# Substitutions in a minibinder against Sulfobacillus thermosulfidooxidans cytotoxin

The target is cytotoxin from Sulfobacillus thermosulfidooxidans.

Target sequence: MLIVNDKPIIRSKRFDRMYQRLPAVAQAAIDRAIHLHFCRRIPTRAAPLQTHAGLWELRAGPWRVTFKPMPDGIILRACGPHDRTLARP

Starting binder sequence: SPPLEEVIVGNYYETKSGRIGILLETSAKVSDNDEALEKAFKKQAKKFKKFKKKHGLTDEDLEQ

Here is the predicted structure of the unmutated complex.
């Protein structure tokens, strides 16, 4: 069974560059977290950022993804280690 | 006017084997504002709908 989220996802260039520099284990964890949250709609590991209105963090083990939800999709903004990612979400 | 930002647009999927990937991945230059981003989302949704029709896929075929 193939599970597909009909809502598109936009990756910013910043997100893509940060993602590509991460080790494979981090990339796999981030992919899994994105899939579980957005495709399976299991809303247990995401929270709004208190310091940035409209931005959210998604937990992927020791890694984080920041994103902006929008009516017809989501924008992935940054990813990586907790402190680096949340310093400039 | 806000500067154009290069972005990657796509739809996430999971196979029966548990592989996670991105369908219909493409680059686009989009202004970093809500109206331009929503247009990009709607364009991608139309692209995905055409992809499903072209390959004879239904929502049931894609859900696993």
């Amino acid at each position: 069974m193939l599970i597909v989220n009909d809502k598109p996802i936009i990756r910013s260039k910043r997100f893509d560059r940060m993602y590509q520099r991460l080790p494979a284990v981090a990339q796999a964890a981030i992919d899994r977290a994105i899939h579980l949250h957005f495709c399976r709609r299991i809303p247990t590991r995401a929270a709004p950022l208190q310091t940035h209105a409209g931005l959210w963090e998604l937990r992927a083990g020791p890694w984080r993804v920041t994103f902006k939800p929008m009516p017809d999709g989501i924008i992935l903004r940054a990813c990586g280690p907790h402190d680096r990612t949340l310093a400039r979400p | 006017s806000p500067p154009l930002e290069e972005v990657i647009v796509g739809n996430y999927y999971e196979t029966k084997s548990g592989r996670i990937g991105i369908l219909l991945e493409t680059s686009a230059k989009v202004s970093d504002n809500d109206e331009a981003l929503e247009k990009a989302f709607k364009k991608q949704a139309k692209k995905f709908k055409k992809f499903k029709k072209k390959h004879g896929l239904t929502d049931e075929d894609l859900e696993q």

Every structure and every effect on binding described here is a computational prediction rather than a measurement.

## Y12H/F41I

Is Y12H/F41I predicted to make the binder stick better to the target?

No, predicted binding gets worse. In the starting design, binder Y12 in the first strand forms a backbone hydrogen bond with target N5 and rests against target I9 and I34. Binder F41, in the helix, sits among target P8, I10, M70 and D72 through I75.

The candidate cannot be placed reliably on the target. Both substitutions reduce nonpolar surface, a possible cause, but their effects cannot be separated. The starting design remains the parent sequence, the best so far and the basis for the next candidate.

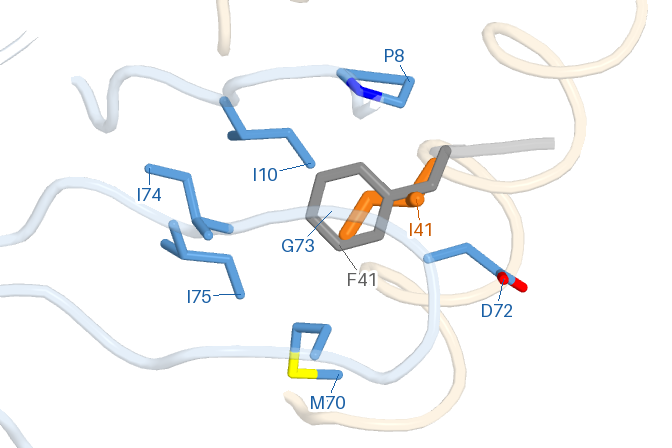
F41I with target P8, I10, M70 and D72 through I75, showing the old side chain in gray, the new one in orange and target residues in blue. Dashes in these pictures mark polar contacts in a single prediction; the text follows the consensus of the predictions, so the two can differ.

## N11D/Q64E

Is the N11D/Q64E candidate expected to bind worse than the parent sequence?

Yes, it is predicted to be worse and is dropped. Binder N11, in the first strand, hydrogen bonds to the backbone of target N5, while the binder's last residue, Q64, touches target M1. Both amides become negatively charged, and aspartate cannot ordinarily donate a side-chain hydrogen bond. Without a dependable model of the new complex, either substitution could be responsible.

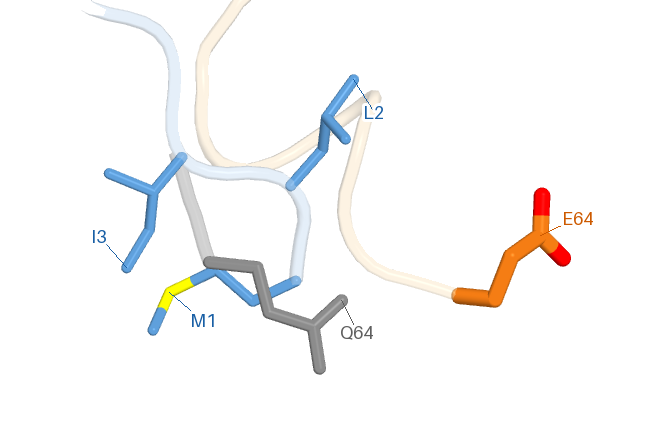
Q64E, overlaid on the parent sequence's pose, with target M1, L2 and I3.

## E25D

Does predicted binding go up, go down or stay flat with E25D?

Down, so the parent sequence is kept. Binder E25, in the second strand, forms a salt bridge with target R11. Aspartate has the same charge but is one carbon shorter, which suggests that reach matters here. The candidate's placement is uncertain, so loss of the bridge is only an inference.

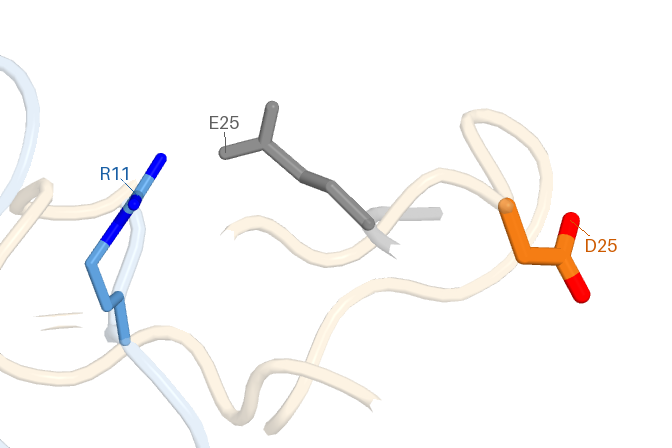
E25D, overlaid on the parent sequence's pose, with target R11.

## I8D/I20T

Does I8D/I20T strengthen the binder's modelled hold on the target?

No, predicted binding weakens, and neither substitution is kept. Binder I8, in the first strand, pairs its backbone with target R11 and lies against that residue. Binder I20, in the second strand, contacts target D31 and H35. Making both positions polar may cost packing, and aspartate is also a poor strand former, but no trustworthy bound structure emerges to test either idea.

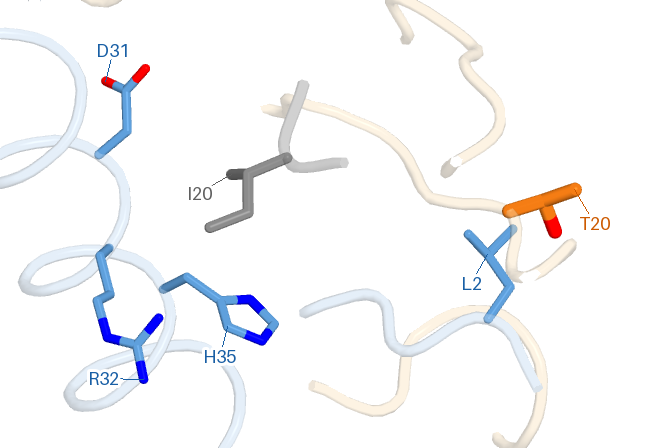
I20T, overlaid on the parent sequence's pose, with target L2, D31, R32 and H35.

## V9Y

Following V9Y, how does predicted binding compare with that of the parent sequence?

The candidate is predicted to bind worse, so valine stays. Binder V9 meets target I10 and lies between residues that pair with the target's backbone. A compact, branched side chain suits such a strand position, and tyrosine may be too bulky, although its contacts cannot be modelled with confidence.

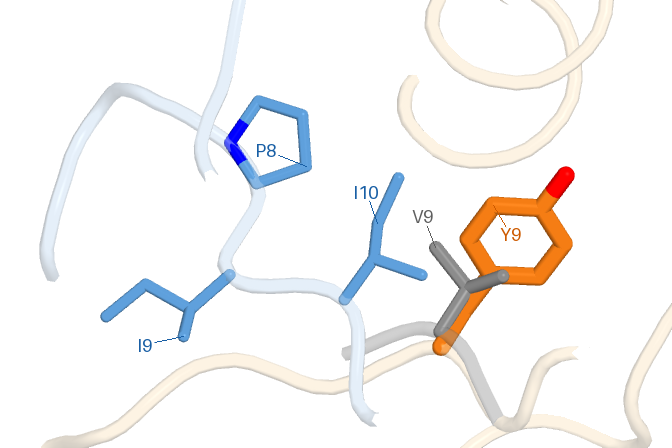
V9Y with target P8, I9 and I10.

## I20F/E63L

Relative to the parent sequence, would I20F/E63L be expected to raise or lower binding?

Raise it, most likely. Binder F20 keeps the contacts that isoleucine makes with target D31 and H35, now through a broad aromatic ring. In the binder's tail, E63 only grazes target M1 and L2, whereas L63 settles against target I3. Binder E14 also gains packing against target R40.

A ring beside histidine and a leucine beside isoleucine are both plausible gains, but neither is tested alone. This candidate becomes the parent sequence.

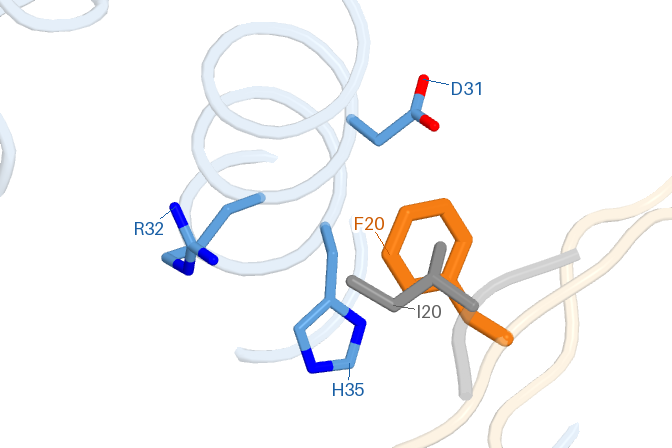
I20F with target D31, R32 and H35.

## V7I/N11L

Would you expect V7I/N11L to make the binder stick better?

No, predicted binding is far worse, and the candidate is discarded. In the parent sequence, these first-strand residues meet the target directly, V7 at target I10 and N11 now at target P8. Isoleucine adds bulk and leucine removes a polar group. The candidate has no reliable docking position, so contacts cannot explain the large loss.

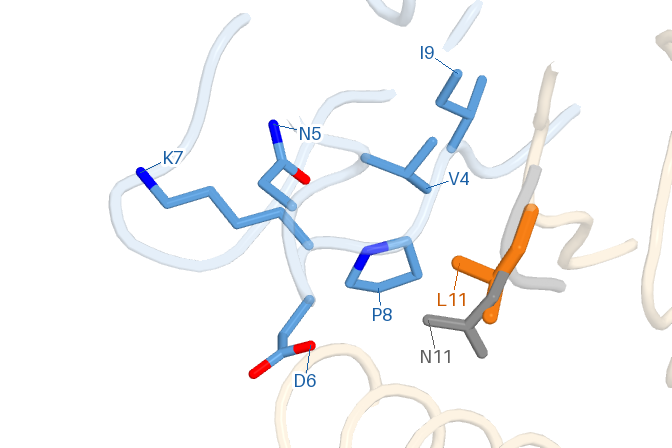
N11L with target V4 through I9.

## G21I

Is the G21I candidate predicted to bind worse than the parent sequence?

No, it is predicted to be about equivalent. Neither glycine nor isoleucine at this second-strand position makes lasting contact with the target. Elsewhere, binder Y12 gains a hydrogen bond to target R11 but loses its backbone pairing with target N5 and its packing against target I34 and C39. These shifts bring no net advantage, and G21 stays.

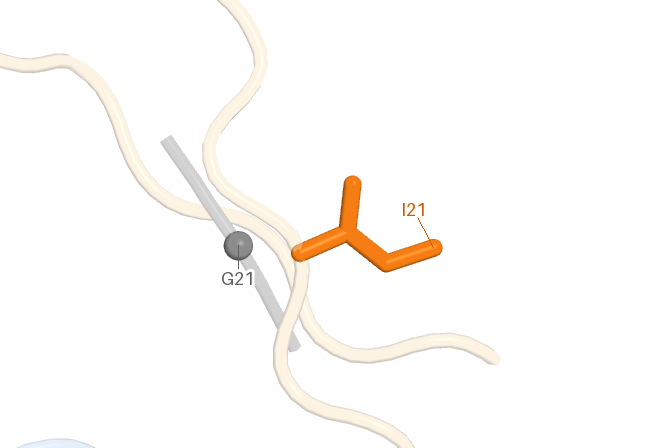
G21I, with no target residue near enough to be drawn.

## N11Y

Up, down or flat: how does N11Y affect predicted binding?

Up. Where binder N11 rests against target P8, Y11 reaches target V4, K7 and P8. The larger ring probably helps by covering more of this target loop. The gain comes despite lost contacts between binder Y12 and target C39, binder K16 and target M1, and binder F48 and target D6. N11Y is carried forward.

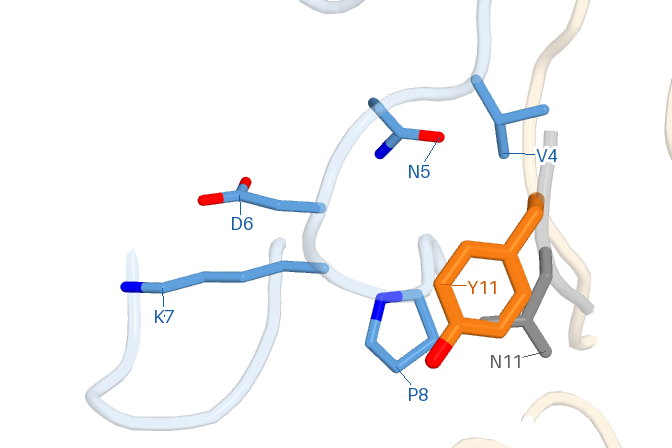
N11Y with target V4 through P8.

## F41L

Is F41L expected to strengthen the binder's grip on the target?

Yes, it strengthens predicted binding and joins the parent sequence. From the binder's helix, L41 still meets target P8, I10, M70, D72 and G73, but gives up phenylalanine's contacts with target I74 and I75. Binder L37 and E38 lose touch with target M70, while binder Y12 picks up target L76.

Leucine may fit this largely nonpolar patch more comfortably than a rigid ring does, though the contacts alone do not explain the improvement.

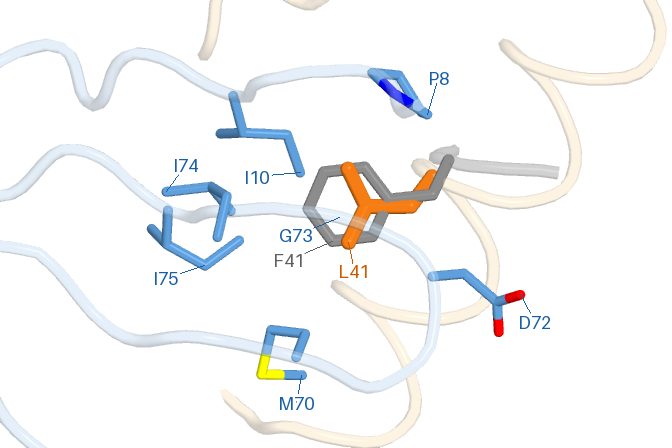
F41L with target P8, I10, M70 and D72 through I75.

## T15R/A40S

With T15R/A40S in place, how does modelled binding compare with that of the parent sequence?

It is predicted to be much worse, so the parent sequence stands. Binder T15, in the first strand, has contact with target L2, and binder A40, in the helix, just brushes target I10. A long charged side chain and a hydroxyl may be poor neighbors for these nonpolar residues. The new complex is too uncertain to show which matters.

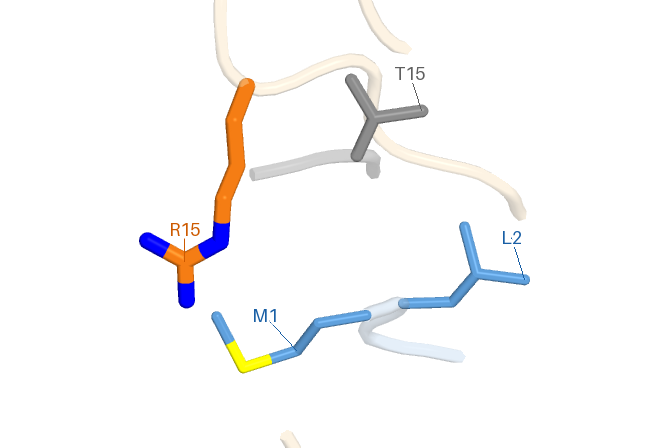
T15R, overlaid on the parent sequence's pose, with target M1 and L2.

## I8T/E14L

Would I8T/E14L be expected to raise or lower binding relative to the parent sequence?

Raise it, most likely, and by a large margin. Binder T8 preserves isoleucine's backbone pairing and packing with target R11. Binder L14 stays against target H35 but loses glutamate's hydrogen bond to it, the salt bridge with target R40 and the backbone pairing with target I3.

New hydrogen bonds link binder G10 to target N5, binder Y12 to target R11, and binder R19 to target Y19. Meanwhile, binder Y12 leaves target I34 and L76, and binder L62 loses its backbone pairing with target I3. The benefit may come from this wider rearrangement and cannot be credited to either substitution alone. Both are carried forward.

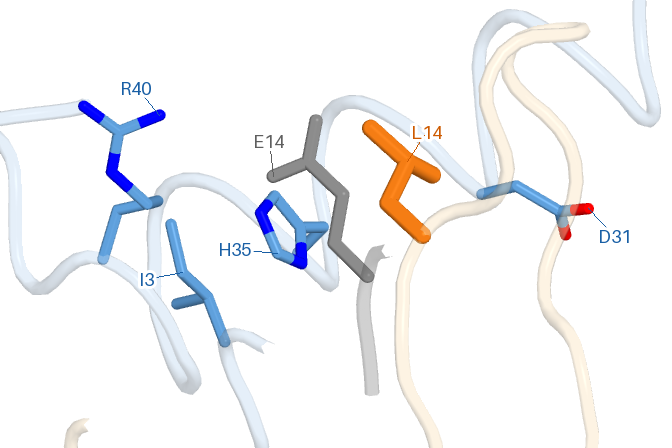
E14L with target I3, D31, H35 and R40.

## L37I

Does L37I make the binder stick better in the predictions?

No, predicted binding stays roughly where it is. In the binder's helix, L37 contacts target I10 and I75, while I37 contacts target M70 and I75. Binder Y12 also loses its packing against target I9. Trading one nonpolar partner for another appears to be an even exchange, and the parent sequence keeps L37.

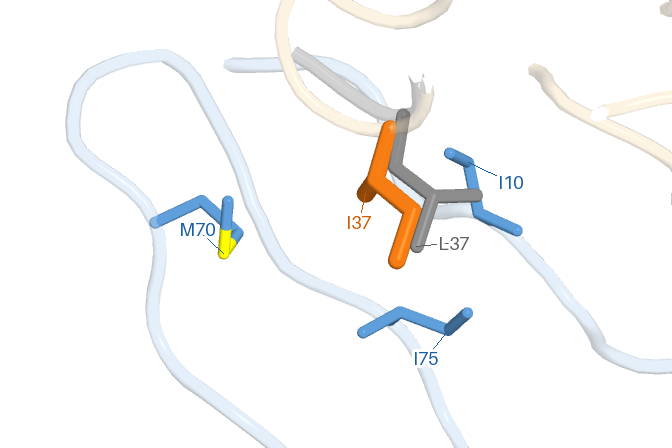
L37I with target I10, M70 and I75.

## Y13S/L14Y

Is Y13S/L14Y expected to be worse at binding than the parent sequence?

Yes, it is predicted to be worse and is set aside. Binder Y13 lies against target L2, whereas the small S13 only skims target I3 and V4. Next along the strand, Y14 retains leucine's contact with target H35 and adds hydrogen bonds to the backbones of target I3 and D31.

Binder F48 gains contact with target V4, but binder R19 loses its hydrogen bond to target Y19 and its packing against target Q27 and A28. The losses at binder positions 13 and 19 may outweigh the new bonds.

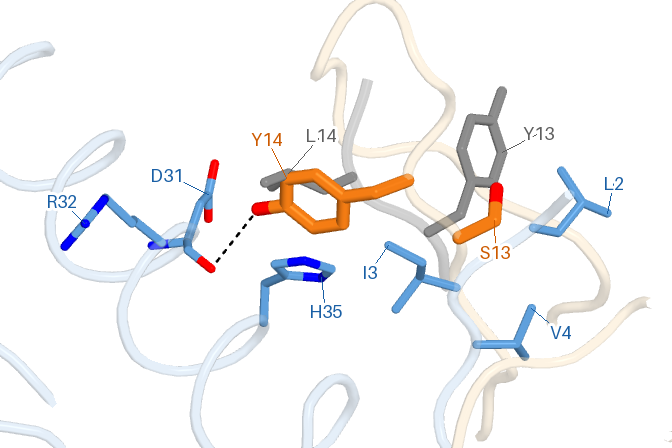
Y13S/L14Y with target L2, I3, V4, D31, R32 and H35.

## G10S/A45K

Is predicted binding up, down or flat after G10S/A45K?

Sharply down, and neither substitution is kept. Binder S10 retains glycine's backbone pairing with target I9 and adds a hydrogen bond to target R11, but loses the bond to target N5. In the binder's helix, A45 hardly reaches target P8, while K45 lies against it and forms a salt bridge with target D72.

Binder L14 gains contact with target R40, yet binder R19 again loses its bond to target Y19 and its packing against target Q27 and A28. Attractive local contacts may come at the cost of the overall fit.

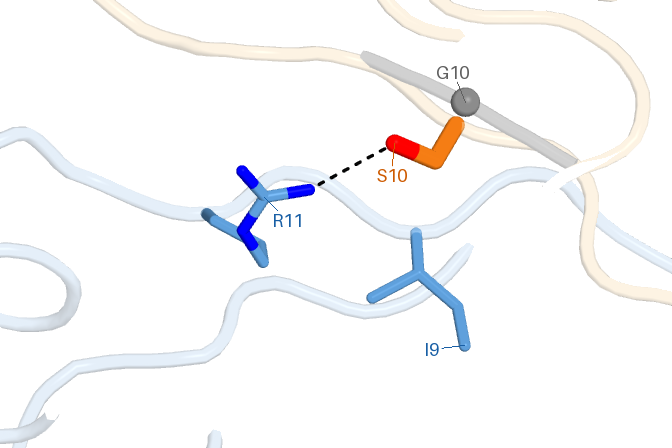
G10S with target I9 and R11.

## Y11F

Does Y11F strengthen the binder's predicted hold on the target?

No, predicted binding gets much weaker, so tyrosine stays. Binder Y11 spans target V4, N5, K7 and P8, while F11 keeps only K7 and P8. Binder R19 also loses packing against target Q27, as does binder Q64 against target D6. The side chains differ only by a hydroxyl, which may help seat the ring along the loop, although no hydrogen bond from it is evident.

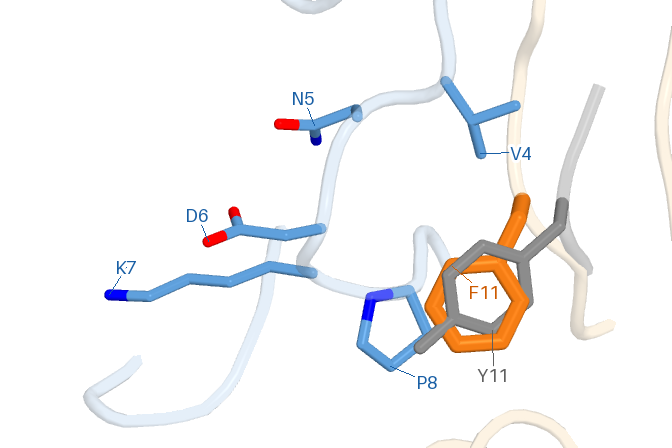
Y11F with target V4 through P8.

## I8T/N11Y/E14L/I20F/F41L/E63L

The best design overall combines these substitutions. It is predicted to bind far better than the starting design, and its interface is modelled with confidence.

Final binder sequence: SPPLEEVTVGYYYLTKSGRFGILLETSAKVSDNDEALEKALKKQAKKFKKFKKKHGLTDEDLLQ

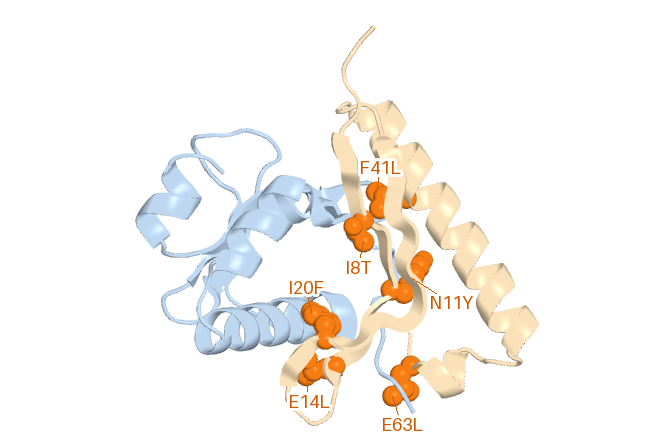
The final complex, with the target in pale blue, the binder in pale orange and side chains that differ from the start as orange spheres.

The predictions favor a binder strand that pairs through positions 8 and 10 with the backbone of target R11 and I9, with compact valines at 7 and 9 against target I10. They favor tyrosine, hydroxyl included, at binder position 11 along the target loop from V4 to P8. Binder Y12, Y13 and L14 continue this surface, F20 lies against the target helix bearing D31 and H35, and L63 meets target M1 and I3, though support for these residues comes from paired substitutions.

In the binder's helix, the predictions favor medium-sized aliphatic side chains facing the patch around target I10, M70 and I75: leucine at 41, and leucine or isoleucine at 37. Long charged side chains suit the polar sites, with binder E25 reaching target R11 and binder R19 engaging target Y19, Q27 and D31. The role of R19 is inferred from its contacts, since it is never substituted.

The predictions argue most directly against shortening binder E25, placing tyrosine at position 9 or removing the hydroxyl at position 11. More tentatively, they disfavor shrinking position 13, adding polar groups at 15 and 40 together, and gaining a local hydrogen bond or salt bridge at the expense of binder R19's contacts.